# Side-chain changes in a minibinder against a flavin reductase

A helical surface that mixes hydrophobic and charged side chains poses a chemical problem: a partner must cover the greasy groups without cutting charges off from water or a countercharge. Here the surface belonged to a flavin reductase from Micromonosporaceae, and the partner was a 92-residue minibinder. None of these binders was made or assayed, and all structures and binding effects are predictions.

Target sequence: MSMTGGEAEHAPAQPSWKCESCGLPWPCPPARDRLTRENGRVELAVLMWDYIEEAARDMPQSPASELFDRFLRWTD

Starting binder sequence: SQVEYNIELLKELLMVFDELENDLGADLKPKDRREVQRDVRRLKRQVERELRKVLRTGGGTPEELRETARFQFEMKAEILRIKARIDALLAQ

Each variant carried one change to the parent, meaning the best design up to that point.

## p.Leu9Gly

Binder Leu9, in helix 1, had no assignable contacts because the starting design could not be placed reliably on the target. With glycine there, the variant came out ahead in the prediction and became the parent. Gly9 only grazed target Trp49 and Phe68, so the benefit probably came from removing an ill-fitting side chain.

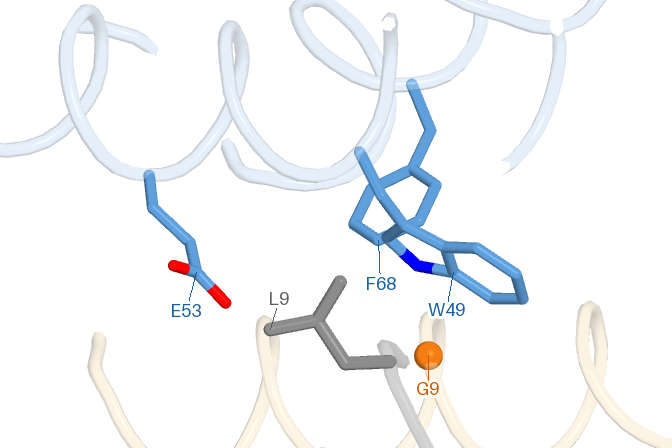
The p.Leu9Gly change near target Trp49, Glu53 and Phe68, with the old residue in gray, the new in orange and the target's in blue. Here and below, any dashes link polar atoms that lie close in one sampled model; the text goes by what most predictions agree on, which may be fewer bonds.

## p.Glu12Phe

In helix 1, binder Glu12 lay against target Trp49 and Leu72. Phenylalanine left predicted binding about the same and was not kept. The ring retained those neighbors and added target Ala45 and Phe68, while binder Glu8 reached target Ser65 and binder Gln72 reached target Trp49. The contacts did not explain why this broader packing brought no gain.

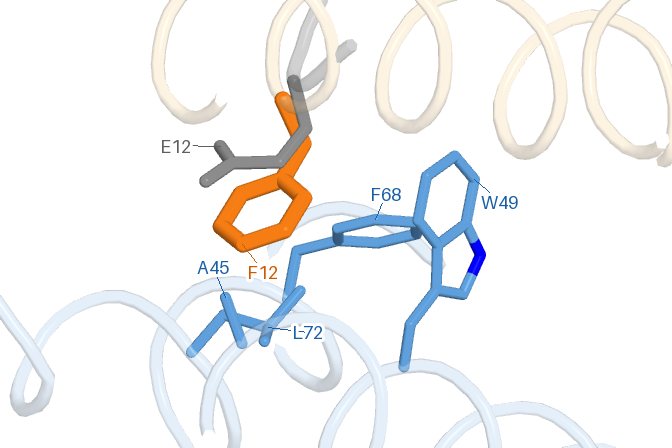
The p.Glu12Phe change beside target Ala45, Trp49, Phe68 and Leu72.

## p.Tyr5Phe

Binder Tyr5, early in helix 1, touched target Ala56, Ala64 and Leu67. The phenylalanine variant finished roughly level in the prediction, and the parent stood. The new ring met target Ile52, Glu53, Ala56 and Phe68. The tyrosine hydroxyl apparently offered little net benefit.

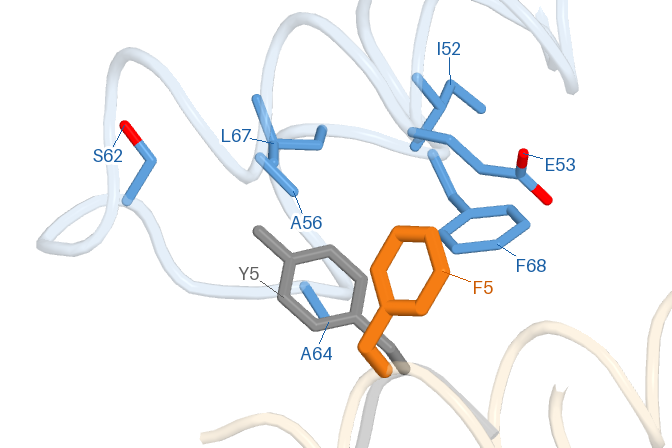
The p.Tyr5Phe change among target Ile52, Glu53, Ala56, Ala64, Leu67 and Phe68.

## p.Gly9Met

Binder Gly9 hardly reached target Trp49 and Phe68. Methionine gave a better predicted binder and was carried forward. Met9 packed against both rings, suggesting that a flexible, unbranched chain could fit where leucine had not. Binder Tyr5 and Glu12 also gained contact with target Phe68, and binder Ile79 with target Trp49, although some packing on target Glu43, Val46 and Leu67 was lost.

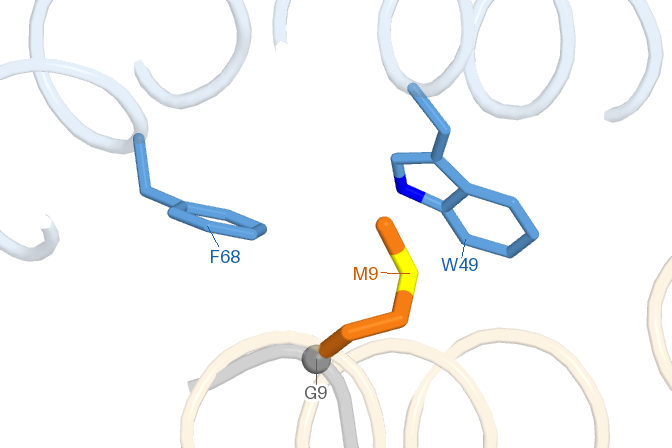
The p.Gly9Met change next to target Trp49 and Phe68.

## p.Glu8Leu

Binder Glu8, in helix 1, rested on target Phe68. With leucine in its place, the variant fell far behind in the prediction and was dropped. Its position on the target was uncertain, leaving no dependable contacts to explain the loss.

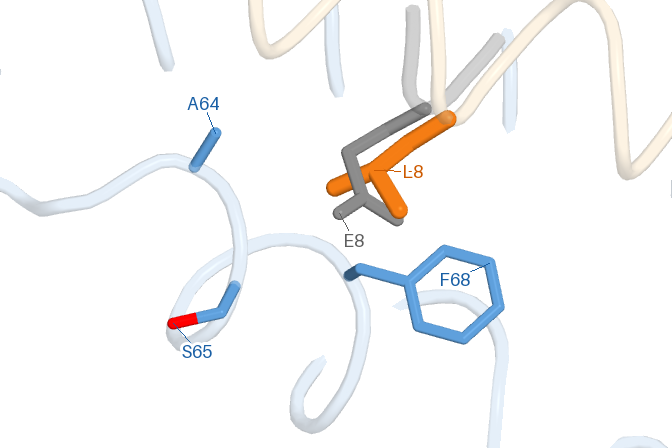
The p.Glu8Leu change near target Ala64, Ser65 and Phe68.

## p.Lys83Asn

From helix 3, binder Lys83 touched target Val42 and formed a salt bridge with target Glu43. Asparagine made a much poorer predicted binder, so lysine stayed. Asn83 still met Val42 but lost Glu43, and binder Val16 and Leu24 came away from target Val42. The shorter, neutral side chain probably held this edge of the interface less well.

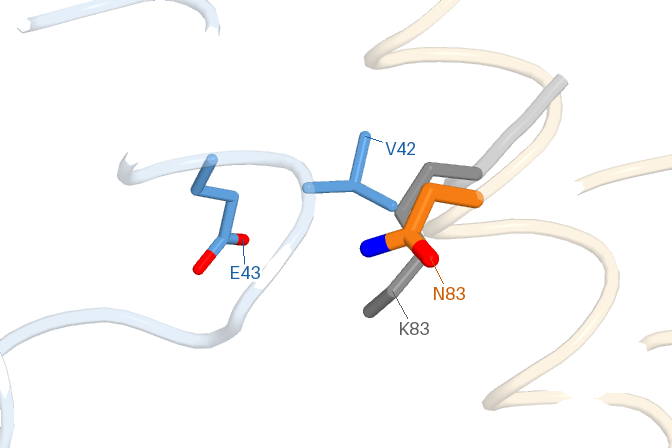
The p.Lys83Asn change beside target Val42 and Glu43.

## p.Asp87Gly

Binder Asp87, in helix 3, held its negative charge close to that of target Glu43. The glycine variant came out far behind in the prediction and was discarded. No reliable binding arrangement emerged. Removing a repulsion would not explain this, but glycine may have weakened the helix.

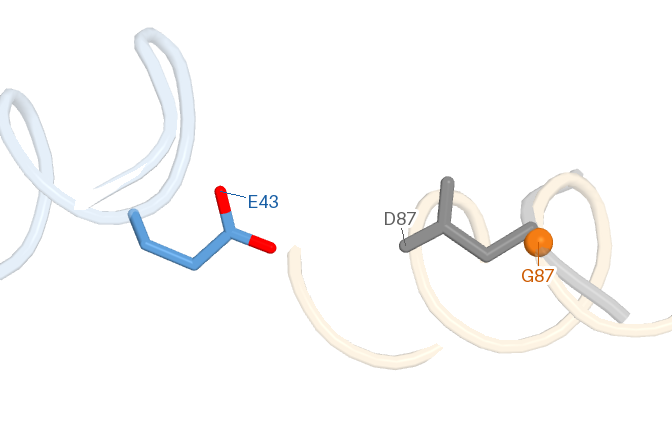
The p.Asp87Gly variant laid onto the parent's pose, near target Glu43.

## p.Leu13Ile

Binder Leu13, in helix 1, leaned on target Trp49. Its isomer isoleucine produced a better predicted binder, which became the parent. Ile13 touched the same tryptophan, while binder Tyr5 lost contact with target Ala56. Branching nearer the backbone may have improved the fit, though the contacts showed no clear cause.

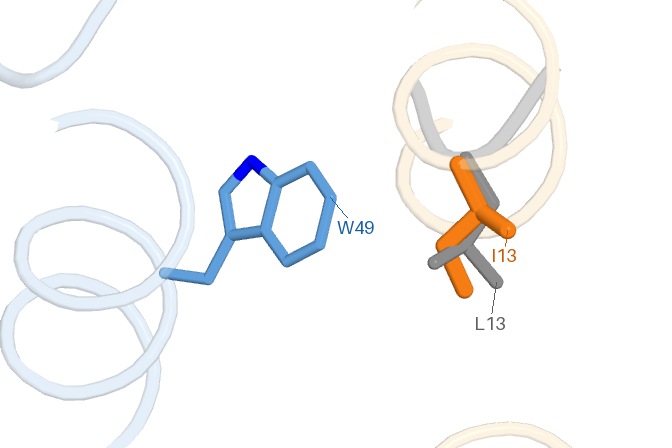
The p.Leu13Ile change next to target Trp49.

## p.Glu19Gln

Binder Glu19, further along helix 1, formed a salt bridge with target Arg41. Glutamine made little difference to predicted binding, and the parent was retained. Gln19 still lay against Arg41 without the charge pairing, which suggested that this bridge contributed little.

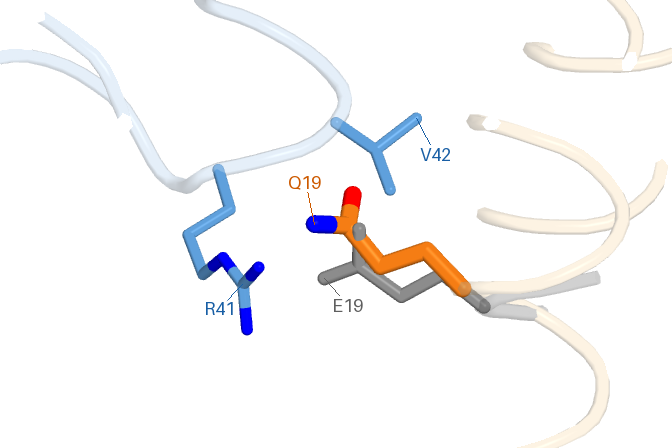
The p.Glu19Gln change near target Arg41 and Val42.

## p.Lys76Met

In helix 3, binder Lys76 packed against target Trp49 and paired with target Asp50. Methionine yielded a far poorer predicted binder and was rejected. The variant could not be positioned with confidence. Methionine resembles lysine's greasy stem but lacks its charge, so the missing salt bridge was a plausible cause.

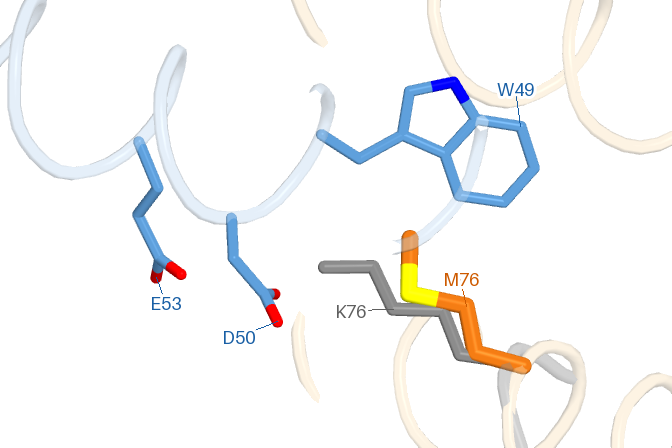
The p.Lys76Met variant laid onto the parent's pose, with target Trp49, Asp50 and Glu53.

## p.Val16Trp

Binder Val16, in helix 1, contacted target Val42 and Trp49. Tryptophan put the variant far behind in the prediction, and valine remained. Trp16 kept those contacts and added target Arg41 and Ala45, while binder Lys76 gained a salt bridge to target Glu53. Despite these additions, the bulky ring may have strained the fit between the helices.

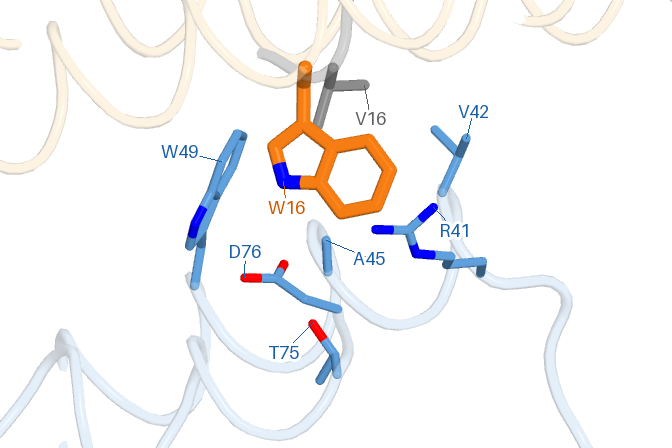
The p.Val16Trp change among target Arg41, Val42, Ala45 and Trp49.

## p.Met9Phe

Binder Met9 sat against target Trp49 and Phe68. The phenylalanine variant was a much poorer predicted binder and was set aside. Phe9 touched both rings as well as target Glu53, which also paired with binder Lys76. A rigid ring probably adapted to this space less well than methionine did.

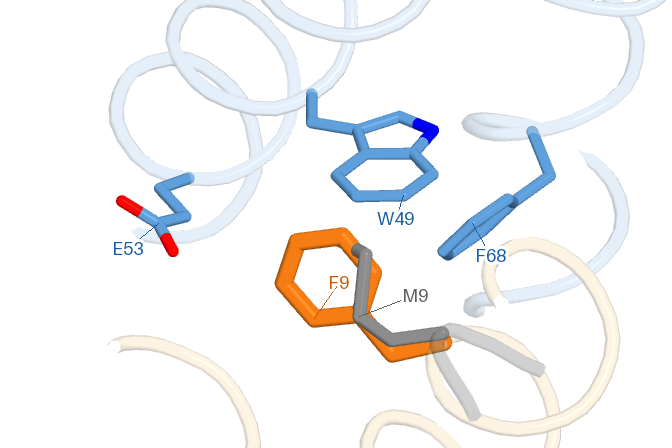
The p.Met9Phe change beside target Trp49, Glu53 and Phe68.

## p.Lys76His

Binder Lys76 still lay along target Trp49 and bridged to target Asp50. With histidine, the variant trailed the parent by a wide margin in the prediction and was not kept. It had no trustworthy placement. Histidine is shorter and mostly neutral, so this result, like that for methionine, suggested a need for a positive charge on a long side chain.

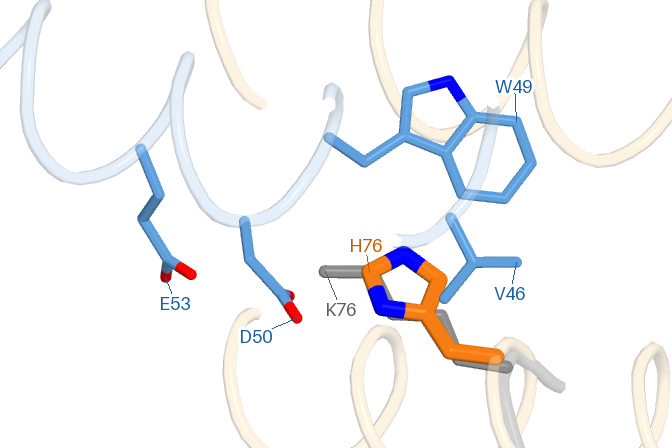
The p.Lys76His change near target Val46, Trp49, Asp50 and Glu53.

## p.Glu8Leu in the Ile13 parent

Binder Glu8, still touching target Phe68, was again replaced by leucine. This variant came out ahead in the prediction and became the parent. Leu8 packed against target Ala64, Ser65 and Phe68, a largely nonpolar patch that plausibly suited it. The same change had fared far worse in a parent differing only by having Leu13, so its predicted effect depended on that background, for reasons the contacts did not reveal.

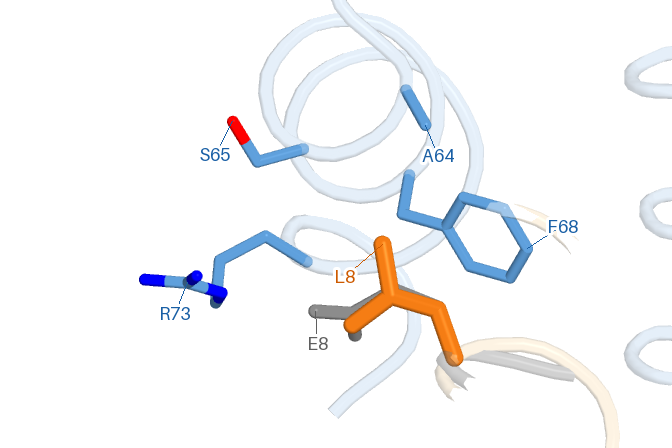
The p.Glu8Leu change with target Ala64, Ser65, Phe68 and Arg73.

## p.Tyr5Ile

In this parent, binder Tyr5 touched target Ile52, Ala56, Ala64 and Phe68. Isoleucine gave a better predicted binder and was adopted. Ile5 kept all but Ile52. Binder Gln2 gained a hydrogen bond to target Glu53, binder Met9 reached that same glutamate, and binder Lys76 met target Val46. The smaller side chain may have let its neighbors settle closer.

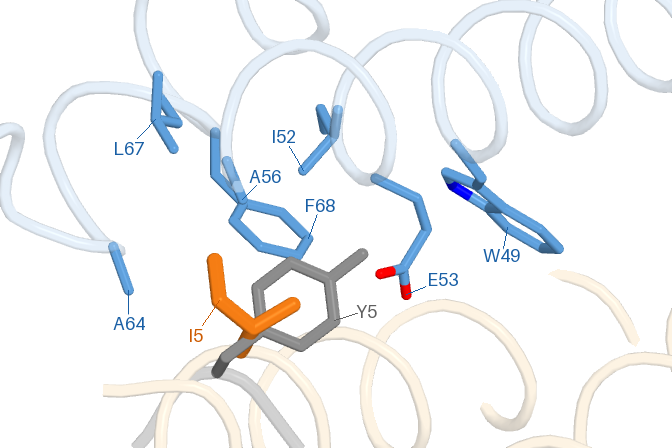
The p.Tyr5Ile change among target Ile52, Glu53, Ala56, Ala64 and Phe68.

## p.Glu4Asn

Binder Glu4, in helix 1, only brushed target Ala64. The asparagine variant was neither clearly ahead nor behind in the prediction, so the parent stayed. Asn4 made the same marginal contact, consistent with a position at the rim of the interface.

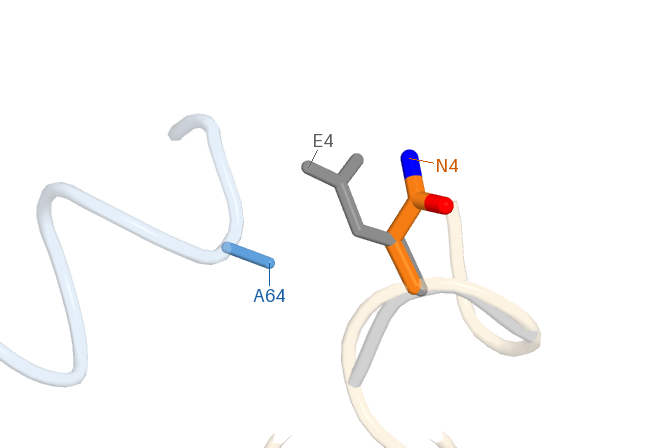
The p.Glu4Asn change near target Ala64.

## p.Tyr5Ile + p.Glu8Leu + p.Leu9Met + p.Leu13Ile

The best design overall carried these four changes, all in helix 1. It was a far better predicted binder than the start, and its interface was modelled with confidence.

Final binder sequence: SQVEINILMLKEILMVFDELENDLGADLKPKDRREVQRDVRRLKRQVERELRKVLRTGGGTPEELRETARFQFEMKAEILRIKARIDALLAQ

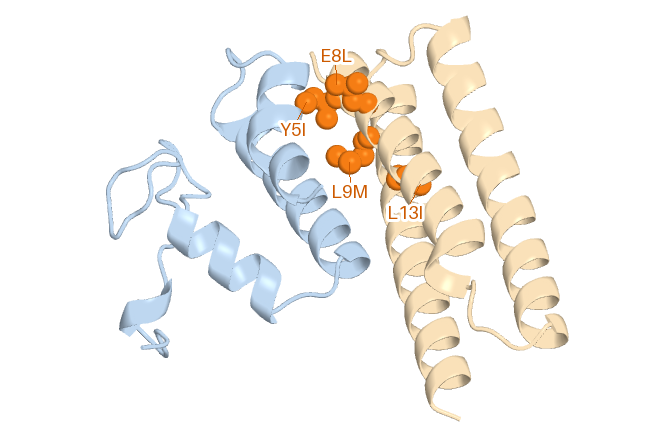
The whole final complex, with the target pale blue, the binder pale orange and the side chains that differ from the start as orange spheres.

## What this target wants from a binder

The predictions favored aliphatic side chains of the appropriate shape around target Trp49 and Phe68. On binder helix 1, Ile5 and Leu8 covered target Ala64 and Phe68, with Leu8 favored only once Ile13 was present. Flexible Met9 spanned both target rings, as did Glu12. Binder Ile13 and Val16, along with Ile79 from helix 3, added packing on target Trp49, and binder Leu80 rested on target Glu43 and Val46.

Among the binder's polar residues, the predictions favored Lys76, which combined packing with a salt bridge to target Asp50. They also preferred Lys83 to asparagine, although in the final model it touched target Val42 without its earlier salt bridge. Binder Gln2 supplied a hydrogen bond to target Glu53, while positions 4, 12 and 19 tolerated the replacements tried.

The predictions argued against phenylalanine or leucine at binder position 9, tryptophan at 16, methionine or histidine at 76, and glycine at 87. Overall, they favored a well-matched shape over side chains that merely touched more of the target.